# Tuning an antibody Fv against a quercetin dioxygenase-like cupin

The starting design is an antibody Fv that sits across the C-terminal loop of a quercetin dioxygenase-like cupin family protein from Actinomycetes, with both chains taking part. All the structures and outcomes here come from a structure prediction model, and none has been tested experimentally.

Target: MRVTETPNAVMTTYASPTQGSQELSVWRVEMKATAQGPVHVVDSEQVWTGLSGHARISLGTEELELKAGEALVLPAGVERQVTATEDFTAVVSGYGHAKVSVPGEDTDRGTPPWIS

Starting design: VH: EVQLLESGGGLVQPGGSLRLSCAASGFTSDYARESWVRQAPGKGLEWVSSILNNSYTTYYADSVKGRFTISRDNSKNTLYLQMNSLRAEDTAVYYCARDNFWKPGDPSGLSVWGQGTTVTVSS VL: QAVLTQPASLSASPGASASLTCTLRSGISVGKYPIYWYQQKPGSPPQYLLRYYSDSYKQQGSGVPSRFSGSKDASANAGILLISGLQSEDEADYYCMIDYRSRYVFGGGTKLTVL

Co-folded model of the target and the binder:
Amino acid sequence: MRVTETPNAVMTTYASPTQGSQELSVWRVEMKATAQGPVHVVDSEQVWTGLSGHARISLGTEELELKAGEALVLPAGVERQVTATEDFTAVVSGYGHAKVSVPGEDTDRGTPPWIS
Amino acid sequence: EVQLLESGGGLVQPGGSLRLSCAASGFTSDYARESWVRQAPGKGLEWVSSILNNSYTTYYADSVKGRFTISRDNSKNTLYLQMNSLRAEDTAVYYCARDNFWKPGDPSGLSVWGQGTTVTVSS
Amino acid sequence: QAVLTQPASLSASPGASASLTCTLRSGISVGKYPIYWYQQKPGSPPQYLLRYYSDSYKQQGSGVPSRFSGSKDASANAGILLISGLQSEDEADYYCMIDYRSRYVFGGGTKLTVL
Repeated sequence: MRVTETPNAVMTTYASPTQGSQELSVWRVEMKATAQGPVHVVDSEQVWTGLSGHARISLGTEELELKAGEALVLPAGVERQVTATEDFTAVVSGYGHAKVSVPGEDTDRGTPPWIS
Repeated sequence: EVQLLESGGGLVQPGGSLRLSCAASGFTSDYARESWVRQAPGKGLEWVSSILNNSYTTYYADSVKGRFTISRDNSKNTLYLQMNSLRAEDTAVYYCARDNFWKPGDPSGLSVWGQGTTVTVSS
Repeated sequence: QAVLTQPASLSASPGASASLTCTLRSGISVGKYPIYWYQQKPGSPPQYLLRYYSDSYKQQGSGVPSRFSGSKDASANAGILLISGLQSEDEADYYCMIDYRSRYVFGGGTKLTVL
């Protein structure tokens, strides 16, 4: 397992292409209350499965909530931002070569280290 | 915390070649879009080339396409610009620059810049 | 035909405000692009100031004073860098940039003089 720490989150990679998968990456996200991730777009689908706590997810024009025992599908190409409203953990499944971009930019910023 | 250091500049005759290097410390370039931006004496900033994470896709300004090649060495965390068929109009300070999109508080644009290395193309 | 156009120079007094414009070419909407701003002092590399896409999606560069702010003027098709409470150290060249069609495109730059 690979751990990537950021000021907003701790990412634990369970499986990824550099760890032997062909297509998929699976990682855990841990966010402290009030932590807020960037607004971004992913070129492939992700499934977010809540393990503990609560987060608010902005997805396009929608505001969604994710809590323990629930799952959300985040479609390719839609802007998203995750905000932990309390200490929050989730498992995320997605494409192992996913590319992330800034809204409004044509060029992606590459594959995050916790995905690849 | 990320620091970028360019090297490889110098004086070269028209038609010559140079290879610029940009060593990164404090963060791996695997997680960023890395770019070369140049500035001719007394002129503005001109984007030259970019490479995406994991060296999959490269982009070039029209003025350098076919003459310049951007690349990186992941094991050395170093970005390169191979410049061939140099012309007088390539005379500039060459900066490497990158984003740090994946760190909180990091800007999503060209947020980290090196000090630049000078290329002079003159007979 | 330039993608981004900036006035070559602007002067303002200490303590006043300066509004630096970055106008997009007709046919390219300012509303679609994050506008990035950079400051460059003589003999130094550019330094990132801020990004503005919308009031809900903007970011100040690390250590950049809050008197620097970004906005957009949709009727002028322009990004705006506002510098309030001008200080002598704000005298510099200022560049805007967008990621347009897989290319970083810079404006020509504005020399701000604080008199």

Binder residues are marked HC (heavy chain) or LC (light chain), and unmarked residues belong to the target. Numbering is sequential along each chain, with no antibody scheme applied.

At the start, HC F101 and HC W102 in CDR-H3 cover a largely nonpolar surface made of P38, H40, V100, V102 and P112 to W114. A more polar stretch runs from E105 to R109. There, HC D99 forms a salt bridge with R109, HC R33 and LC D99 hydrogen bond to T107, and LC Y36 hydrogen bonds to E105 and R109.

## CDR-H2 and the loops around the target's polar stretch

The first mutant, HC L52I in CDR-H2, comes out far ahead in the prediction and becomes the working design. The leucine only grazes D108, and the isoleucine only grazes R109. Elsewhere, HC Y31 gains W114, HC W102 trades P112 for T6, and HC F101 leaves V100. Isoleucine branches closer to the backbone and may seat the loops differently, but its own contacts do not explain so large a gain.

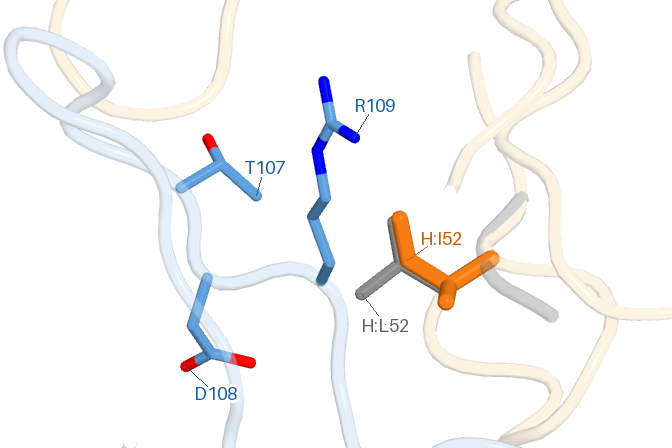
HC L52I near target T107, D108 and R109, with the old binder laid onto the new pose, the old side chain in gray, the new one in orange and target residues in blue. Throughout, dashed lines are the polar contacts of just the one model drawn; the discussion ignores those that don't recur across predictions.

Combining HC F101Q+P104I with LC Y33K+R101G is computed to be strongly unfavorable. In the working design, HC F101 now lies against R109, while the glutamine finds no lasting contact. HC P104 rests on N8, G37 and P38, whereas isoleucine merely brushes P7. LC K33 gains a salt bridge to target D106, and LC G101 keeps the backbone hydrogen bond to that residue. Lost CDR-H3 packing is a plausible cause, though the mutations are not separated here.

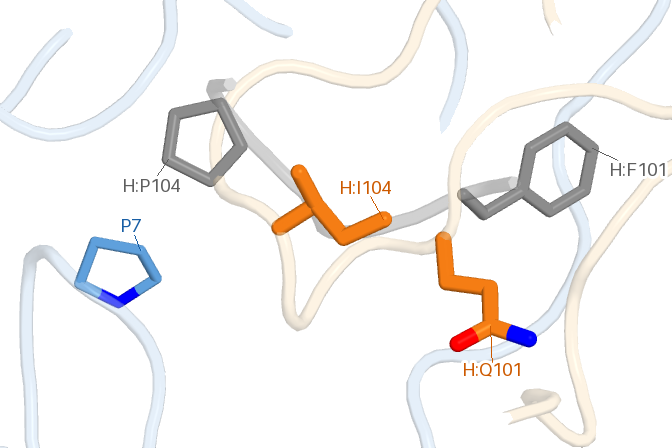
HC P104I+F101Q with target P7, the old binder laid onto the new pose.

With HC N54P, the design falls behind in the prediction. This CDR-H2 asparagine hydrogen bonds to the backbone of T111. Proline lies against P113 instead, but it has no polar side chain and restricts the loop's backbone. The new packing probably fails to pay for the lost bond.

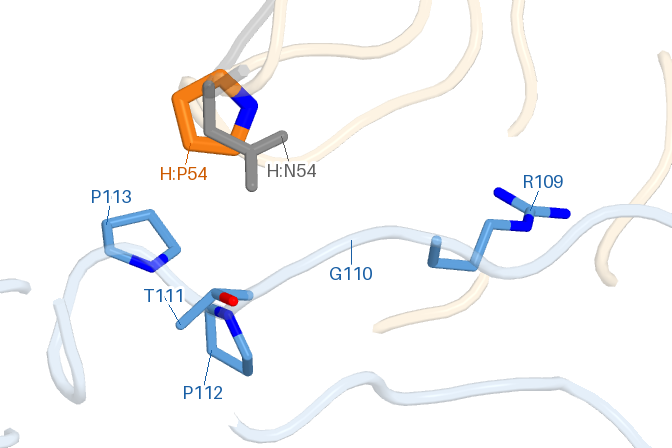
HC N54P beside the target stretch from R109 to P113.

HC N54S+S108Y together with LC Y36K+S102V also comes out behind. HC S54 bonds to the backbone of R109 in place of T111, and HC Y108 gives up the serine's bond to E105 to reach V39 and V102. LC K36 forms a salt bridge with E105, while LC V102 replaces a hydrogen bond to T107 with packing. Several of these contacts look attractive, but the set rearranges much of the polar network, and no single mutation can be blamed.

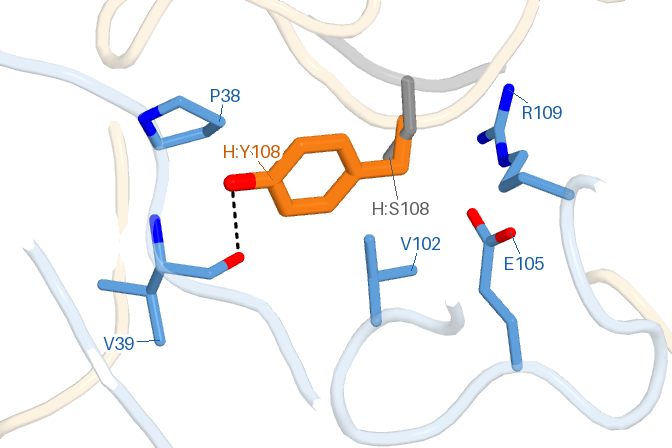
HC S108Y among target P38, V39, V102, E105 and R109.

HC I52V, which removes a single carbon, is computed to be unfavorable. Valine keeps the branching and actually makes fuller contact with R109 than isoleucine does. Farther away, HC F101 gains P38 and V102, while HC P104 loses G37 and LC Y53 loses P103. These mixed changes offer no clear explanation, and the isoleucine stays.

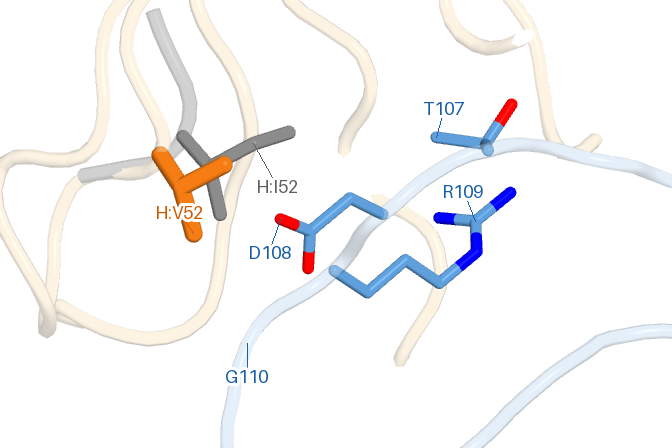
HC I52V next to target T107, D108, R109 and G110.

## The light chain loops and the tip of CDR-H3

LC P34S in CDR-L1 comes out ahead and is carried forward. Proline simply rests against G104. Serine keeps that contact, hydrogen bonds to the backbone of P103 and adds a backbone-to-backbone bond with G104. Replacing proline frees a backbone NH, and serine also brings a hydroxyl, which likely suits the exposed main chain around a target glycine.

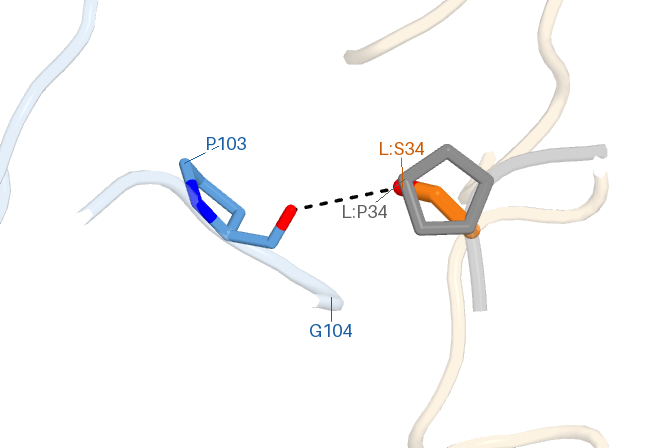
LC P34S beside target P103 and G104.

The charge reversal HC K103E in CDR-H3 is computed to be favorable, so it joins the working design. Lysine and glutamate both lie against P7, and no salt bridge appears. The direct contacts leave this gain unexplained, although longer-range electrostatics or loop shape could contribute.

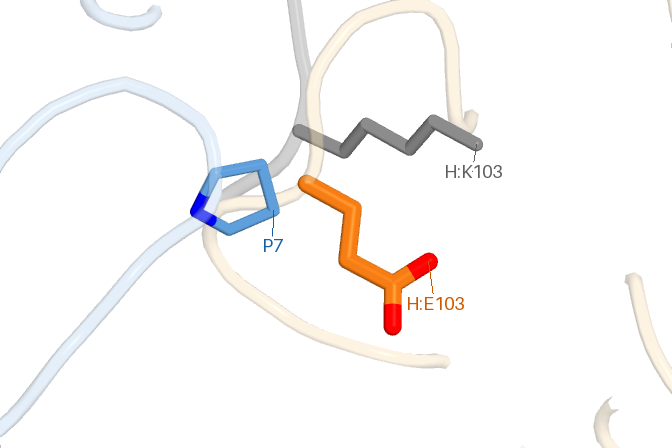
HC K103E beside target P7.

LC Y33M+S34N+R101K+S102R moves the design ahead in the prediction, and all four mutations are kept. LC N34 retains the serine's interactions and adds a hydrogen bond to the G104 backbone. LC M33 gives up the tyrosine's bond and packing with target D106 and just skims G104. In CDR-L3, LC K101 preserves the backbone bond to target D106, and LC R102 stays peripheral. Meanwhile, R109 switches its salt bridge from HC D99 to HC D106. The asparagine is an appealing explanation, but the gain belongs to the whole set.

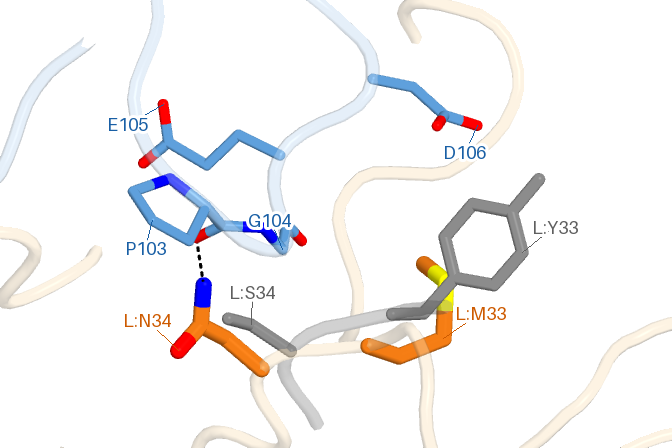
LC S34N+Y33M along target P103, G104, E105 and D106.

## The heavy chain around target R109 and W114

HC F101M lands far behind the working design in the prediction. Both side chains lie against R109, and HC D99 even regains its salt bridge, so the contacts alone do not account for the drop. One possibility is that a flat aromatic ring suits arginine's guanidinium group better than a flexible thioether does.

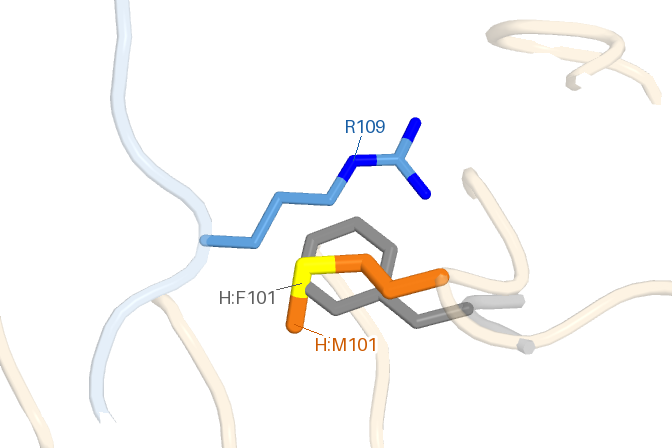
HC F101M against target R109.

The computed effect of HC N54I is strongly unfavorable. By now the asparagine both bonds to the T111 backbone and touches P113. Isoleucine sits against G110 and T111, but its side chain cannot hydrogen bond. HC W102 also loses its backbone bond to N8, and HC D106 its salt bridge, which suggests that the disturbance spreads into CDR-H3.

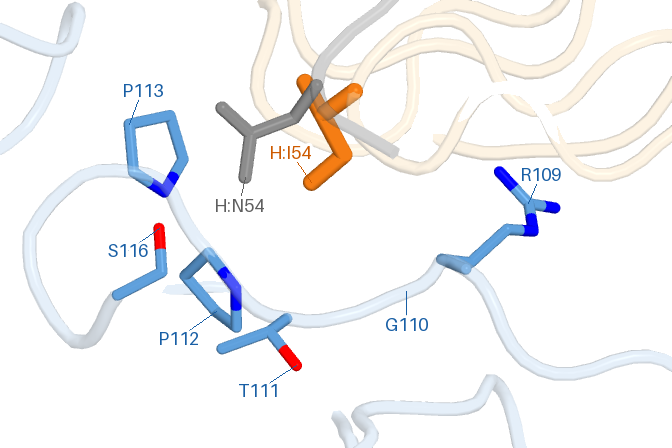
HC N54I with target R109 to P113 and S116.

A mutant carrying HC I52V+D99R+P107A and LC Y57W comes out far behind. HC R99 pairs with E105 but also brings positive charge close to R109, showing how hard it is to satisfy neighboring opposite charges. HC A107 loses the proline's contact with V102, HC V52 only skirts R109, and LC W57 in CDR-L2 moves from V39 and P103 to P38. The whole pose shifts, so the cost cannot be assigned to one mutation.

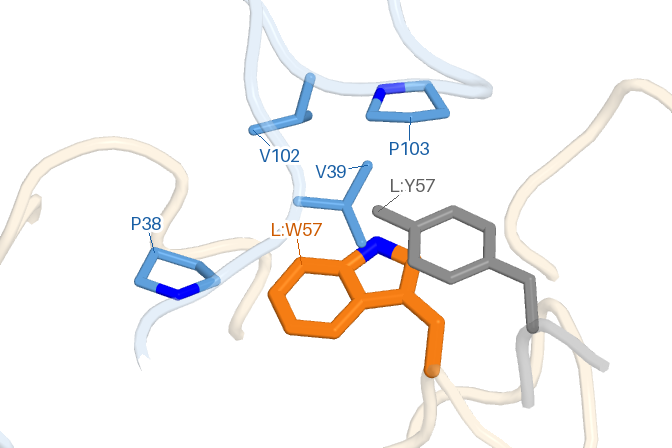
LC Y57W near target P38, V39, V102 and P103.

HC W102S is computed to be highly unfavorable. The tryptophan spans T6, P38, H40, V100 and W114, residues far apart in sequence that meet in the fold, and its backbone bonds to N8. Serine makes only glancing contact with T6 and P7. The simplest reading is that this surface needs a large ring system to cover it.

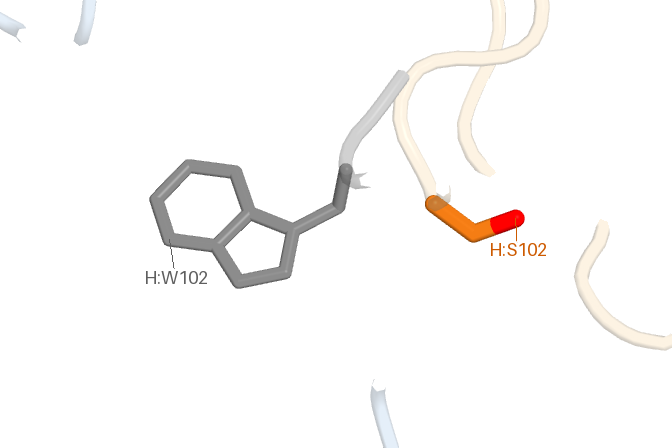
HC W102S with the old binder laid onto the new pose and no target residue close enough to be drawn.

## CDR-L3 and the heavy chain loops along the target's C-terminal segment

LC D99R puts the design far behind in the prediction. The aspartate lies against E105 and hydrogen bonds to the backbone of target D106 and T107, as well as to the T107 side chain. Arginine might seem a better neighbor for E105, but the model cannot place this mutant reliably, so its contacts cannot be read. Presumably a long hydrogen bond donor cannot stand in for a compact acceptor.

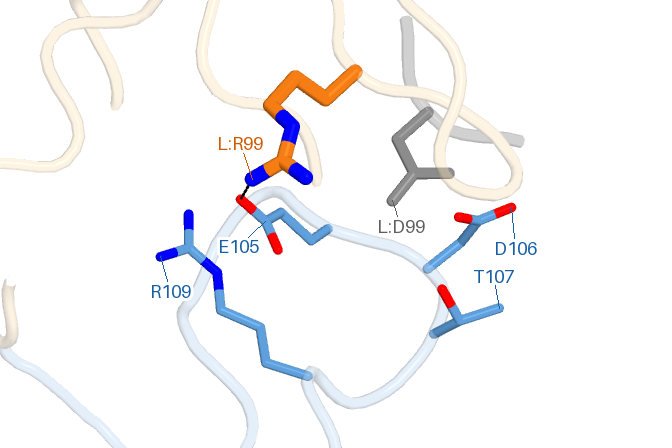
LC D99R with target E105, D106, T107 and R109.

For HC N54M, the computed result is again strongly unfavorable. Methionine reaches R109 and P112 but loses the asparagine's bond to T111 and its contact with P113. HC Y31 comes away from R109 and P112 at the same time. As with proline and isoleucine, nonpolar contact seems a poor substitute for that hydrogen bond.

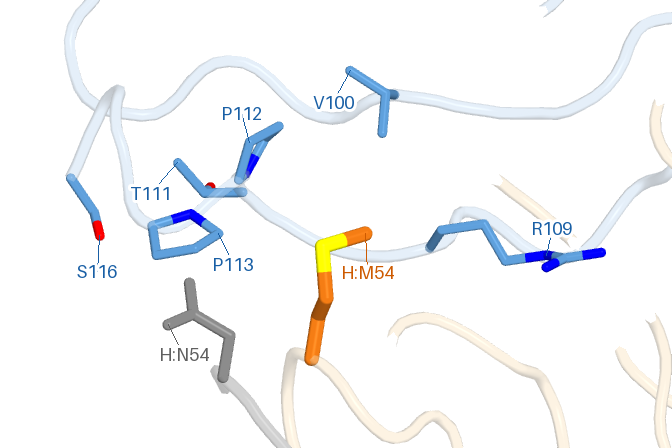
HC N54M among target V100, R109, T111, P112, P113 and S116.

HC N53F+N54G+W102V with LC R102S comes out behind by a wide margin. HC position 53 has no stable contact with either side chain, and LC position 102 remains marginal. HC G54 loses T111 and P113, while HC V102 reaches only P7 in place of the tryptophan's broad footprint. Those two losses are the likeliest causes, given the single mutants at the same positions.

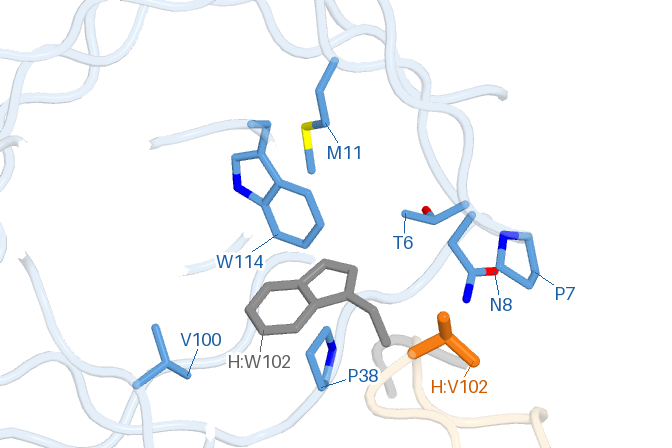
HC W102V with target T6, P7, N8, M11, P38, V100 and W114.

LC D99E, which keeps the charge and adds a methylene, is computed to be very unfavorable. Glutamate still bonds to the target D106 backbone and the T107 side chain, but it loses the T107 backbone and now sits near the negative charges of both E105 and D106. The pose shifts, and HC Y31 and HC R33 lose contacts. Together with the arginine result, this suggests that the site needs a short side chain.

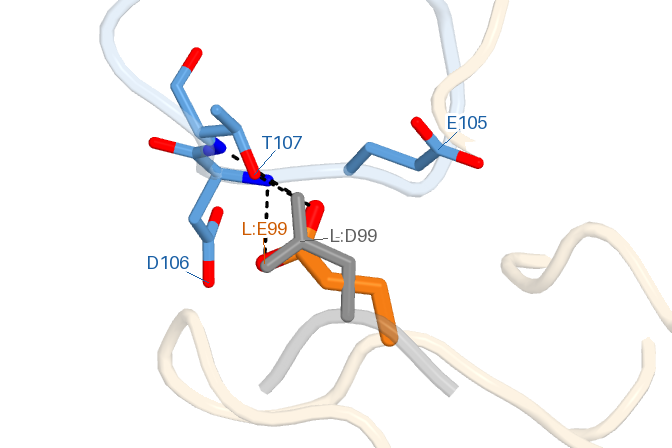
LC D99E beside target E105, D106 and T107.

## What this target wants from a binder

The best design overall carries HC L52I+K103E and LC Y33M+P34N+R101K+S102R, and it comes out far ahead of the start in the prediction.

Final design: VH: EVQLLESGGGLVQPGGSLRLSCAASGFTSDYARESWVRQAPGKGLEWVSSIINNSYTTYYADSVKGRFTISRDNSKNTLYLQMNSLRAEDTAVYYCARDNFWEPGDPSGLSVWGQGTTVTVSS VL: QAVLTQPASLSASPGASASLTCTLRSGISVGKMNIYWYQQKPGSPPQYLLRYYSDSYKQQGSGVPSRFSGSKDASANAGILLISGLQSEDEADYYCMIDYKRRYVFGGGTKLTVL

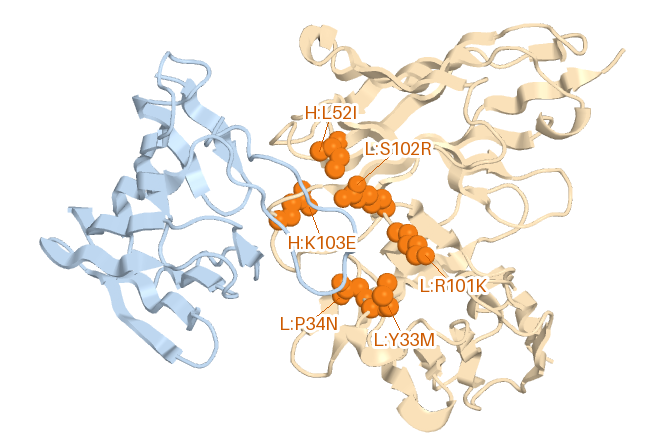
The whole final complex, with the target in pale blue, the binder in pale orange and the side chains that differ from the start as orange spheres.

The predictions favor two aromatic residues in CDR-H3: tryptophan at HC 102, covering the surface from T6 and P38 to W114, and phenylalanine at HC 101 against R109. That arginine is also surrounded by HC Y31, HC D106 and HC I52, where isoleucine is preferred over both leucine and valine.

Along the C-terminal loop, they favor short polar side chains that hydrogen bond to the target's backbone. These are asparagine at HC 54 for T111, aspartate at LC 99 for target D106 and T107, and serine or asparagine at LC 34 for P103 and G104, with that asparagine seen only as part of a group. Glutamate is preferred over lysine at HC 103, for reasons the contacts do not reveal.

The changes to avoid, according to the predictions, are shrinking or removing the CDR-H3 aromatics, making HC 54 nonpolar and lengthening LC 99. Adding positive charge near E105 also finds no support, since every mutant that gains a salt bridge to it comes out behind, albeit with other mutations present. On this surface, predicted binding appears to depend more on close fit and backbone hydrogen bonds than on simple charge pairing.